Student: How does a binder hold on to a helical surface that mixes greasy side chains and small alanines with lysines and an asparagine? It has to cover the nonpolar parts without stranding the polar groups. My target is the omega subunit of DNA-directed RNA polymerase from a Schekmanbacteria bacterium.

Target sequence: MKDGNLEEVLNQAIEKIPNKYELVCIAAKRANQITSGYTPLVESKFVKPASIALLEIAKDKVKIETGEE

Starting minibinder: SKLSRILIKATKRAIEVVENSKKISKKEKRMILRAPRAILNLVLKDGDGNVITLAMLFILIGKDIIKKLKEVGEPDKELEELMKELKEELKKNQ

Modelled complex:
């Protein structure tokens, strides 16, 4: 299990979704889903939904209807 | 918490200034506003639950919003001060 620190995770997420406004929207939507009970797509030390969402993006796990590519 | 209160204020100010801009097109406003609105909704809903990550996300896009406002001749000193306060408070929480 390797999560990196949160700043590193954010940088990796930006590499996956370079449009910063889109990145934030996707992360917030995913964080809201996790808060509502959706199962995280990654295993991590992070407990906070928005942190988990960023890690999901950084690991290229967010590919659903909102993700392109 | 103090971080969440600063984040809420900064996010609300960014939304207000962009919405009221006479120089930013409606298309650009829609592109810019979705992200800070999403942050605001989540911090208001969850309070401190996501606040560190949301503050980092707001700082990321807030730099671009401030840059855009300066480019169109509408700098907002209140937003710039709130951004500074947010960065300082975030450091206390890391």
């Amino acid at each position: 299990m390797k999560d990196g620190n949160l700043e590193e995770v954010l940088n990796q997420a930006i590499e996956k979704i370079p449009n910063k406004y889109e990145l934030v929207c996707i992360a917030a939507k995913r964080a809201n889903q996790i808060t509502s009970g959706y199962t995280p797509l990654v295993e991590s030390k992070f407990v906070k939904p928005a942190s988990i969402a960023l890690l999901e993006i950084a690991k290229d796990k967010v590919k659903i209807e909102t993700g392109e590519e | 918490s103090k971080l969440s209160r600063i984040l809420i204020k900064a996010t609300k100010r960014a939304i207000e200034v962009v919405e009221n801009s006479k120089k930013i097109s409606k298309k650009e406003k829609r592109m810019i506003l979705r992200a800070p609105r999403a942050i605001l909704n989540l911090v208001l809903k969850d309070g401190d639950g996501n606040v560190i990550t949301l503050a980092m996300l707001f700082i990321l896009i807030g730099k671009d919003i401030i840059k855009k406002l300066k480019e169109v001749g509408e700098p907002d000193k209140e937003l710039e001060e709130l951004m500074k306060e947010l960065k300082e408070e975030l450091k206390k929480n890391q």

Tutor: The structures and every shift in binding discussed here are computed predictions, with no measurement to confirm them. The binder uses its second and third helices. The second runs past the target's Tyr21, Val24, Ala28 and Asn32. The third also meets Tyr21 and Val24, along with the target's Leu6, Glu7, Leu10, Ile14, Lys20, Ala50, Ser51 and Leu54. Each mutant is compared with the reference, the best design so far, and all changes are to the binder.

Student: What happens with valine in place of Pro36 and arginine in place of Lys45?

Tutor: Predicted binding is stronger, so this mutant becomes the reference. Both changes lie in the second helix. Arginine keeps lysine's hydrogen bond to the target's Asn32, and neither residue at 36 makes steady contact. Removing a proline may steady the helix, or arginine may be the better donor, but the two effects cannot be separated.

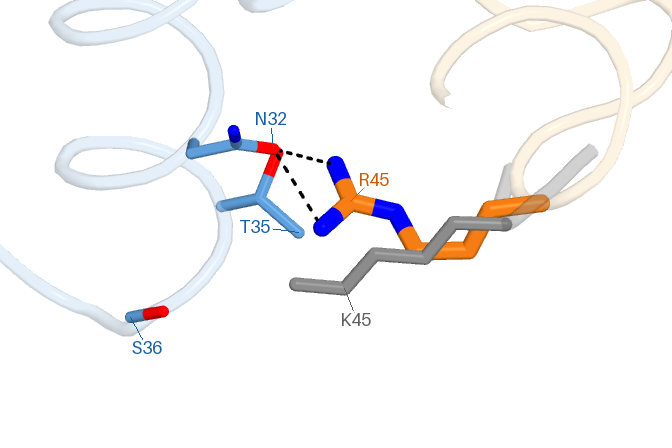
Arginine in place of Lys45 near the target's Asn32, Thr35 and Ser36, with the old side chain gray, the new one orange and target residues blue. These views use one predicted model apiece and draw its polar contacts as dashes; the description keeps to bonds found in a majority of the models.

Student: And glutamate in place of Gly49, with alanine in place of Lys92?

Tutor: The score is about level, and the reference stays. Gly49, in the third helix, only grazes the target's Lys48, whereas glutamate rests against the target's Pro49. Position 92, in the fourth helix, has no steady contact either way. The added touch brings no evident benefit.

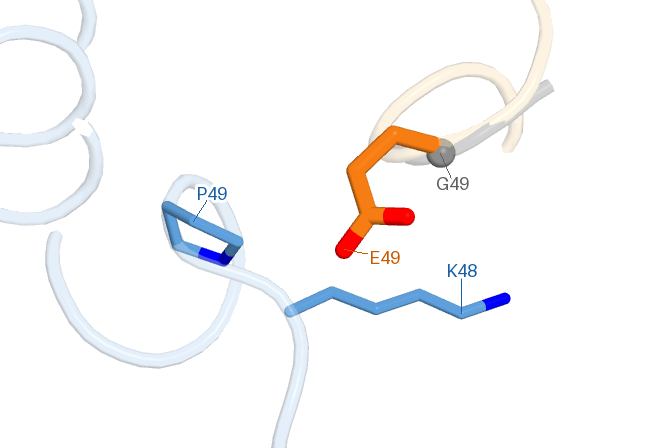
Glutamate in place of Gly49, with the target's Lys48 and Pro49.

Student: What about lysine in place of Arg34 and arginine in place of Asn93?

Tutor: Predicted binding is essentially unchanged. Lysine lies against the target's Cys25 as arginine does, plausibly because both have a long hydrocarbon stem. Position 93 stays out of the interface.

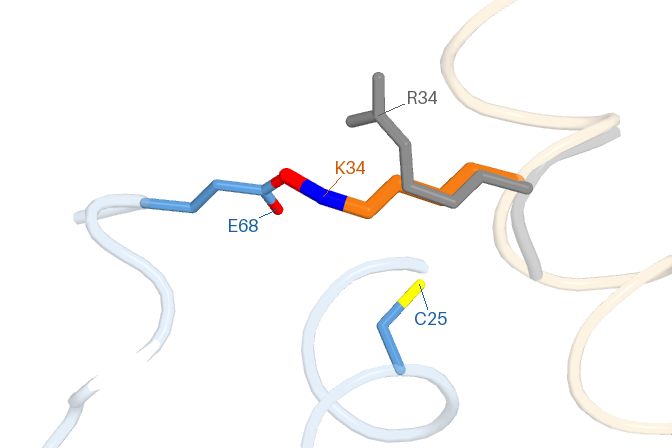
Lysine in place of Arg34, with the target's Cys25 and Glu68.

Student: Suppose we take methionine in place of Ile32 and tryptophan in place of Gly49.

Tutor: The mutant is comparable to the reference by the score. Methionine preserves isoleucine's contact with the target's Tyr21. Tryptophan spreads over the target's Val47, Lys48 and Pro49, far beyond glycine's reach, so covering more surface need not improve a design.

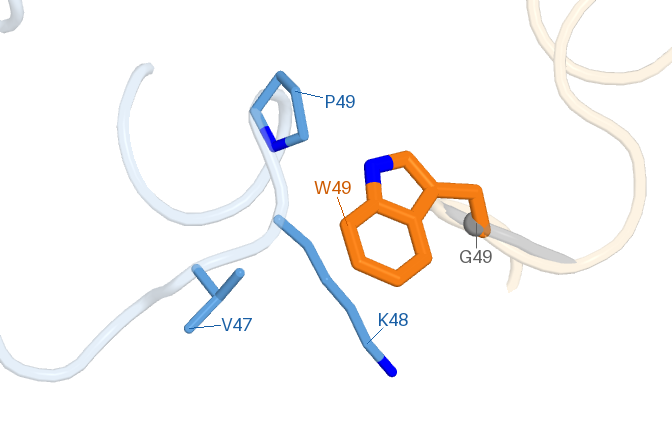
Tryptophan in place of Gly49, with the target's Val47, Lys48 and Pro49.

Student: How does alanine in place of Val36 fare with glutamate in place of Gly49?

Tutor: Predicted binding hardly moves. Position 36 still has no steady contact. This time the glutamate forms a salt bridge with the target's Lys48 besides touching Pro49, while the binder's Ile61 loses the target's Val24. The bridge may offset that loss, or may be worth little, as charge pairs exposed to water often are.

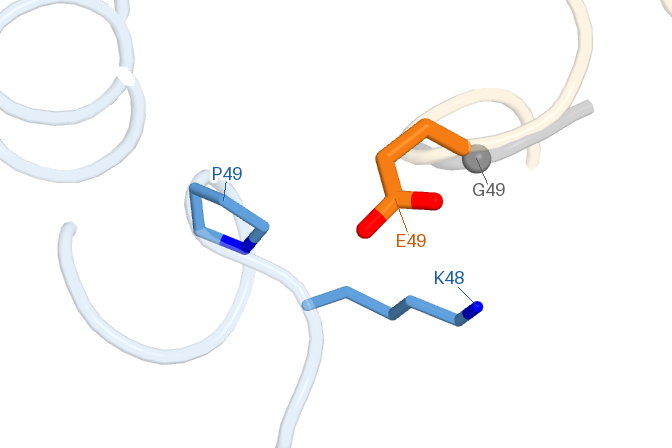
Glutamate in place of Gly49, beside the target's Lys48 and Pro49.

Student: Then glutamine in place of Ile32 and leucine in place of Ile52?

Tutor: The two designs score about alike. Glutamine still leans on the target's Tyr21, suggesting that position 32 need not be strictly hydrophobic. In the third helix, Ile52 only brushes the target's Leu6, and leucine gives up that faint contact.

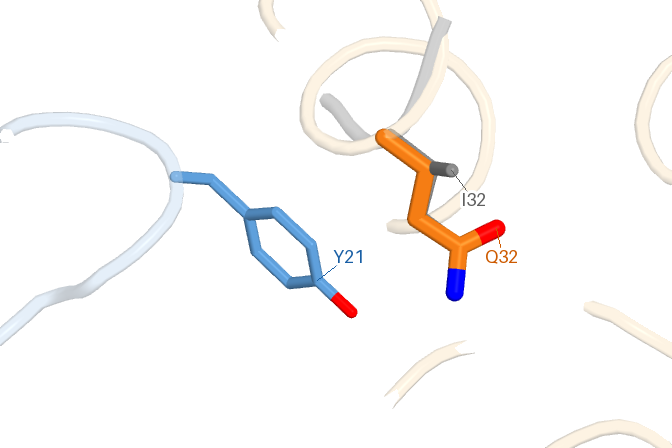
Glutamine in place of Ile32, with the target's Tyr21.

Student: What comes of isoleucine in place of Val17 and alanine in place of Leu57?

Tutor: Predicted binding is weaker. Position 17, in the first helix, has no steady contact before or after. Leu57, in the third, sits against the target's Val24, which alanine scarcely reaches. The binder's Ile61 loses Val24 too, although its Thr53 picks up the target's Leu6. The likeliest cause is a hollow left in the hydrophobic contact.

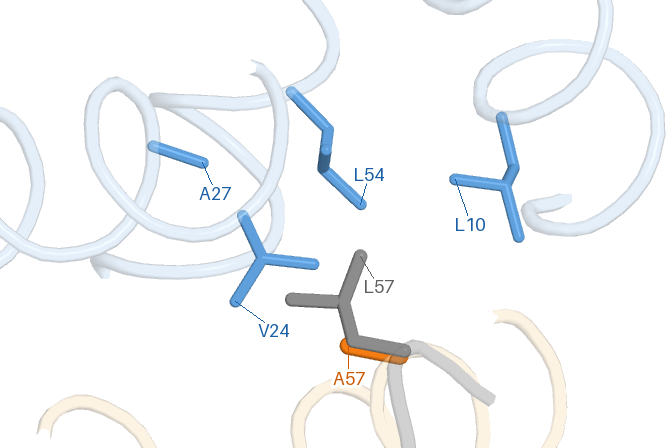
Alanine in place of Leu57, with the target's Leu10, Val24, Ala27 and Leu54.

Student: And glutamate in place of Ile52, together with tyrosine in place of Ile61?

Tutor: That mutant is far inferior by the score. Glutamate trades the faint Leu6 contact for a salt bridge with the target's Lys48. But Ile61, in the third helix, fits against the target's Lys20, Tyr21 and Val24, and tyrosine retains only Tyr21. The binder's Ala35 and Ile65 also lose Tyr21, as though the bulky ring were wedging the surfaces apart.

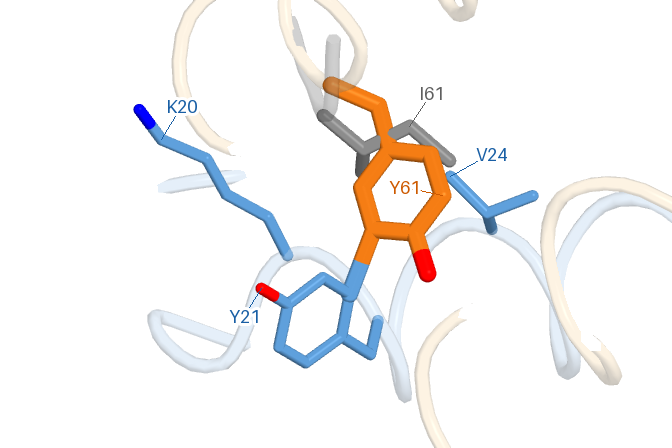
Tyrosine in place of Ile61, with the target's Lys20, Tyr21 and Val24.

Student: What about histidine in place of Arg34 and aspartate in place of Asn50?

Tutor: There is no appreciable change in predicted binding. Histidine maintains the contact with the target's Cys25. Aspartate, like the binder's Asn50, touches the target's Ala50 and hydrogen-bonds to its backbone, and it adds contacts with the target's Lys48 and Pro49. Both side chains offer an acceptor oxygen at the same reach, which may explain the tolerance.

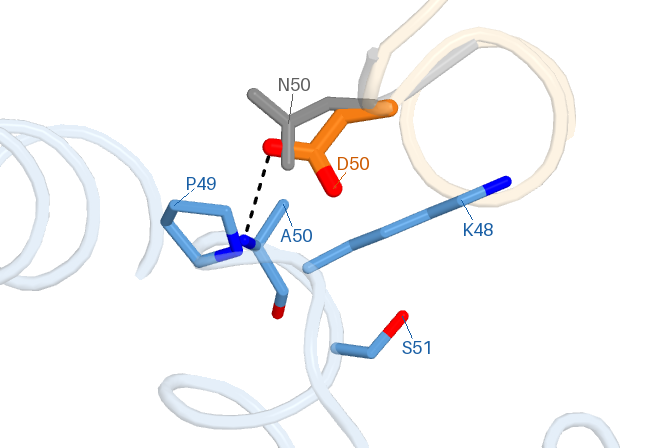
Aspartate in place of Asn50, with the target's Lys48, Pro49, Ala50 and Ser51.

Student: How about isoleucine in place of Met31 and phenylalanine in place of Ile61?

Tutor: Predicted binding is much weaker. Position 31, in the second helix, touches the target's Tyr21 with either side chain. Phenylalanine holds on to Tyr21 and Val24 but loses the target's Lys20. It lacks tyrosine's hydroxyl, so I suspect the shape of the ring, though the change at 31 could contribute.

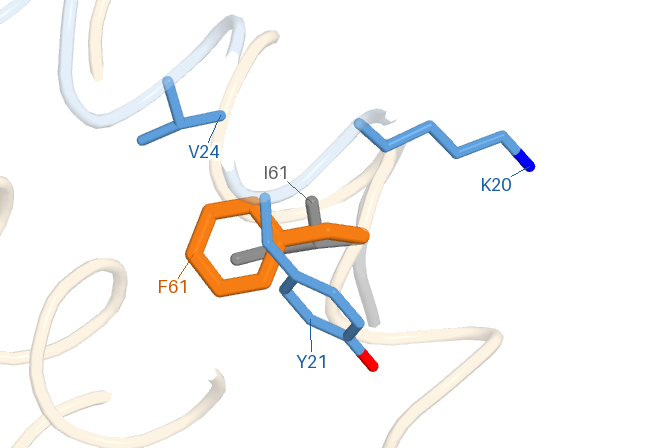
Phenylalanine in place of Ile61, with the target's Lys20, Tyr21 and Val24.

Student: Take asparagine in place of Arg5 and methionine in place of Leu42.

Tutor: By the score it is roughly a tie. Position 5, in the first helix, makes no steady contact. Leu42, in the second, covers the target's Ala28, and so does methionine. A flexible nonpolar side chain seems an adequate partner for that methyl group.

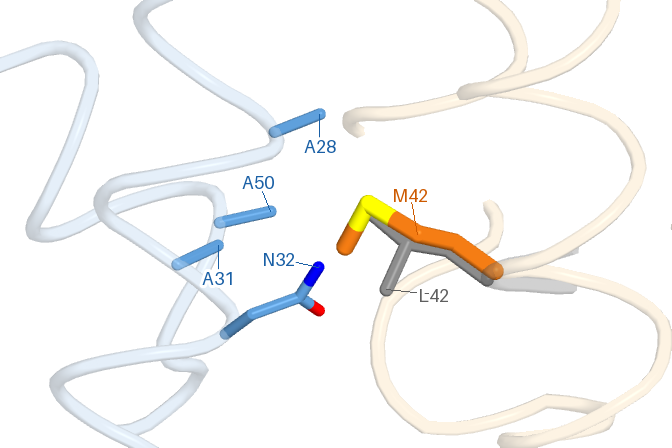
Methionine in place of Leu42, with the target's Ala28, Ala31, Asn32 and Ala50.

Student: What of glutamine in place of Ala38 and glutamine in place of Met56?

Tutor: This one is inferior by the score. Ala38, in the second helix, just skims the target's Ala28, while glutamine reaches both Ala28 and Cys25. Met56, in the third, stretches across the target's Leu6, Glu7 and Leu10, but its replacement keeps only Leu6. A polar amide probably suits those leucines less than methionine does.

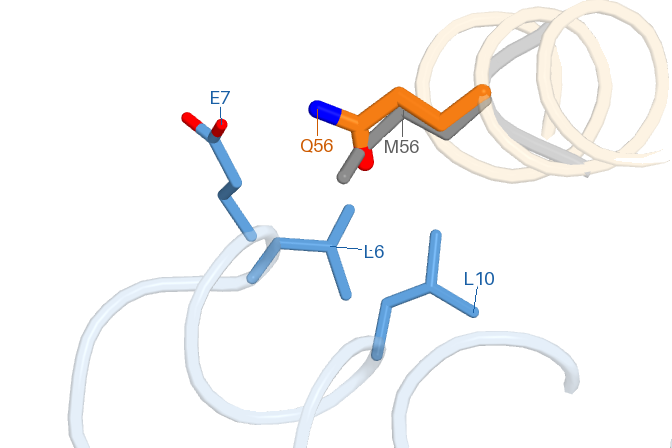
Glutamine in place of Met56, with the target's Leu6, Glu7 and Leu10.

Student: And histidine in place of Leu42, with valine in place of Met56?

Tutor: Weaker binding is predicted. Histidine leaves the target's Ala28, touching Ala31 and hydrogen-bonding to Asn32 instead. Valine is nonpolar but short, and again only the contact with the target's Leu6 survives. Position 56 may need length as well as greasiness, although either change could be responsible.

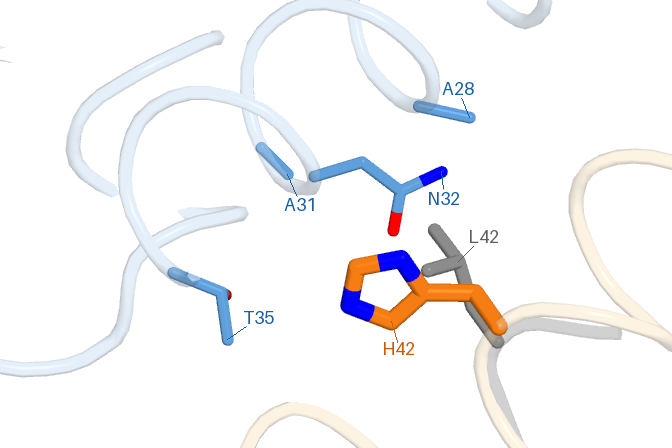
Histidine in place of Leu42, with the target's Ala28, Ala31, Asn32 and Thr35.

Student: What happens with leucine in place of Met31 and phenylalanine in place of Leu60?

Tutor: Predicted binding comes out weaker. Leucine keeps the contact with the target's Tyr21. In the third helix, phenylalanine retains Leu60's partners, the target's Ile14 and Lys20, and adds Leu10, while the binder's Asp64 comes against Lys20. However, the binder's Met56 loses Leu10. The ring may be displacing a useful neighbour, but the contacts do not settle it.

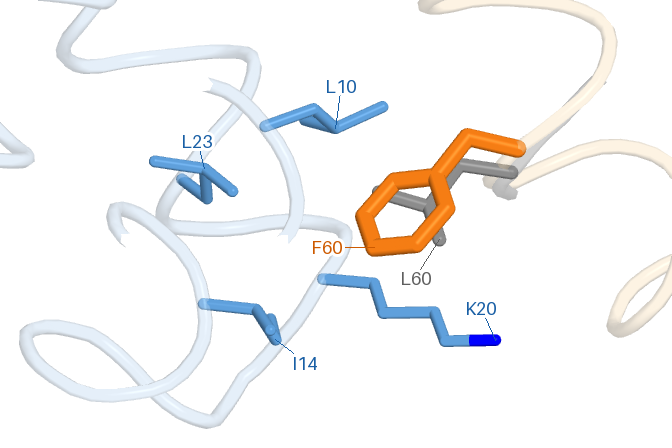
Phenylalanine in place of Leu60, with the target's Leu10, Ile14, Lys20 and Leu23.

Student: Suppose aspartate in place of Leu42 comes with phenylalanine in place of Ile61.

Tutor: The mutant is greatly inferior by the score. Aspartate makes only glancing contact with the target's Ala28 and Ala31, putting a charge where leucine offered hydrocarbon. Phenylalanine again keeps the target's Tyr21 and Val24 and loses Lys20. Since that ring accompanies a large drop without aspartate too, the cost of the charge is unclear.

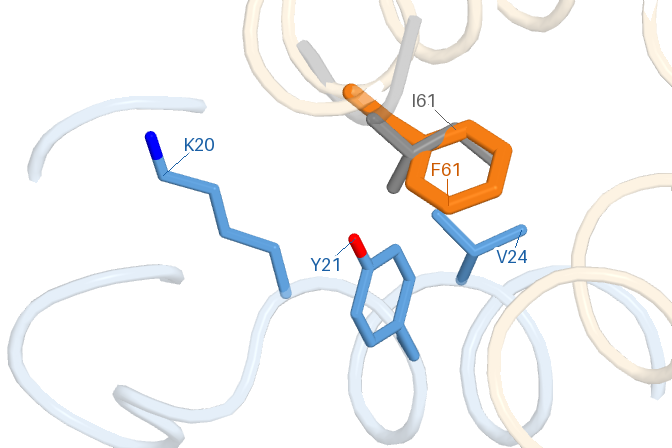
Phenylalanine in place of Ile61, beside the target's Lys20, Tyr21 and Val24.

Student: What about tryptophan in place of Arg34 and methionine in place of Ala35?

Tutor: Predicted binding is far weaker. Tryptophan still meets the target's Cys25. Ala35, in the second helix, nestles against the target's Tyr21 and Val24, whereas methionine touches only Tyr21. The binder's Ile32 and Ile65 both lose Tyr21, though its Ile52 gains the target's Leu6. Position 34 tolerates other replacements, so crowding at 35 is the likelier cause, without clearing tryptophan.

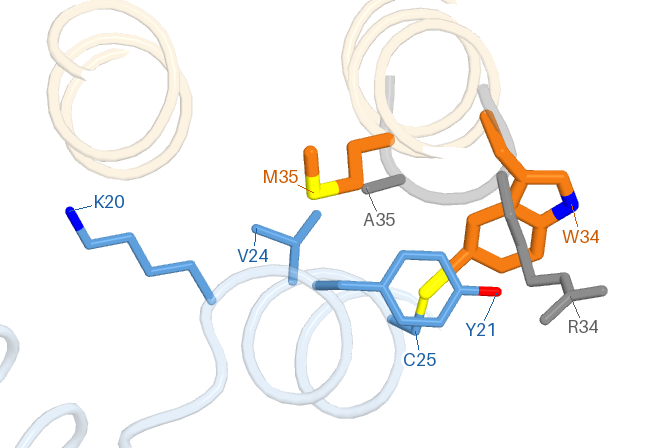
Methionine in place of Ala35 and tryptophan in place of Arg34, with the target's Lys20, Tyr21, Val24 and Cys25.

Student: And lysine in place of Ala35, with isoleucine in place of Thr53?

Tutor: It is far inferior by the score, and the complex is too uncertain for new contacts to be read. Lysine brings length and charge to alanine's snug spot by the target's Tyr21 and Val24. Thr53, in the third helix, touches the target's Ala50 and Leu54 and hydrogen-bonds to Ser51, a bond that isoleucine's side chain cannot make. Either change might do the damage.

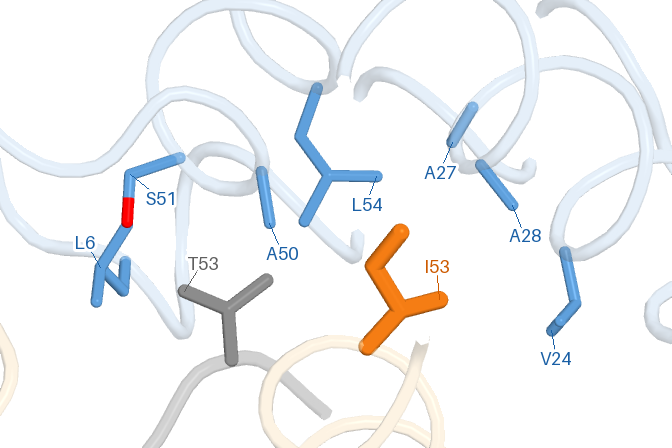
Isoleucine in place of Thr53, with target residues including Ala50, Ser51 and Leu54.

Student: How does glutamate in place of Ile52 do with leucine in place of Ile61?

Tutor: Predicted binding is weaker, though the drop is smaller than with tyrosine at 61. Glutamate forms salt bridges with the target's Lys2 and Lys48. Leucine keeps the target's Lys20, Tyr21 and Val24, yet the binder's Ile65 loses Tyr21. With glutamate common to both mutants, leucine looks preferable to tyrosine. The remaining deficit could reflect altered branching or the glutamate itself.

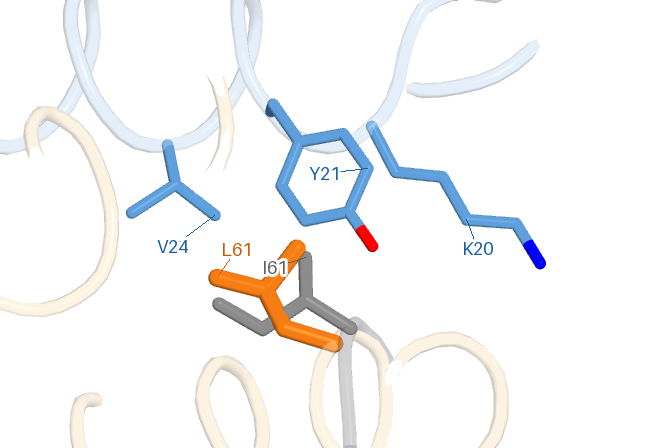
Leucine in place of Ile61, with the target's Lys20, Tyr21 and Val24.

Student: What about alanine in place of Thr11 and isoleucine in place of Leu42?

Tutor: This mutant is superior by the score and becomes the reference. Position 11, in the first helix, has no steady contact with either residue. Isoleucine keeps leucine's hold on the target's Ala28 and also rests against Asn32. Its branching may fit there more closely, though alanine could help by favoring the binder's helix.

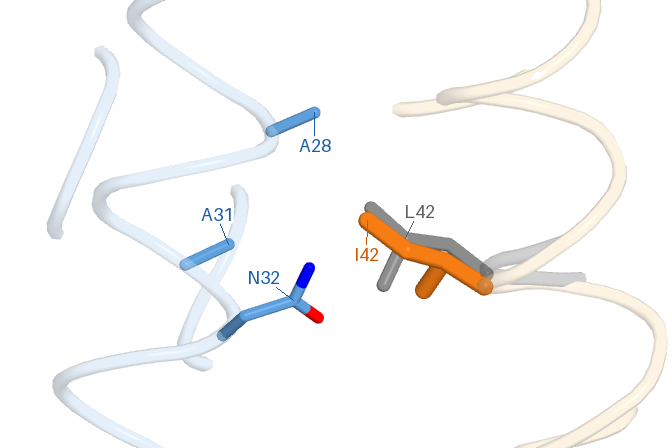
Isoleucine in place of Leu42, with the target's Ala28, Ala31 and Asn32.

Student: Which design comes out best overall?

Tutor: That one, with stronger predicted binding than the start and a confidently modelled interface. It carries alanine in place of Thr11, valine in place of Pro36, isoleucine in place of Leu42 and arginine in place of Lys45.

Final sequence: SKLSRILIKAAKRAIEVVENSKKISKKEKRMILRAVRAILNIVLRDGDGNVITLAMLFILIGKDIIKKLKEVGEPDKELEELMKELKEELKKNQ

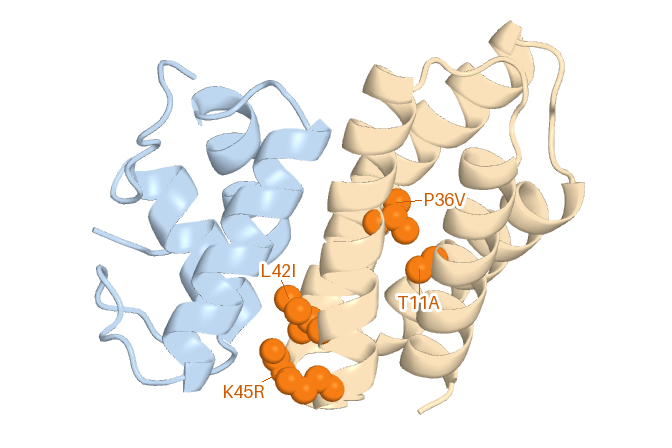
The whole final complex, with the target pale blue, the binder pale orange and side chains that differ from the start as orange spheres.

Student: So what does this target want from a binder?

Tutor: The predictions favor a close nonpolar fit around the target's Tyr21 and Val24, from a small alanine at binder position 35, leucine at 57 and isoleucine at 61, supported by Ile39 and Ile65. They favor a long methionine at 56 across the target's Leu6 and Leu10, leucine at 60 by Ile14 and Lys20, and an aliphatic residue at 42 over Ala28, with isoleucine in the best design.

That design's polar links run from binder Arg45 to target Asn32, Asn50 to the Ala50 backbone, Thr53 to Ser51, and Asp64 to Lys20. Binder positions 32, 34 and 49 appear more forgiving, and added salt bridges to the target's Lys48 show no net gain.

Because the changes come in pairs, each attribution is an inference. Still, the predictions argue against rings at 60 and especially 61, long side chains at 35, shortening 56 or 57, and polar replacements at 42 or 56.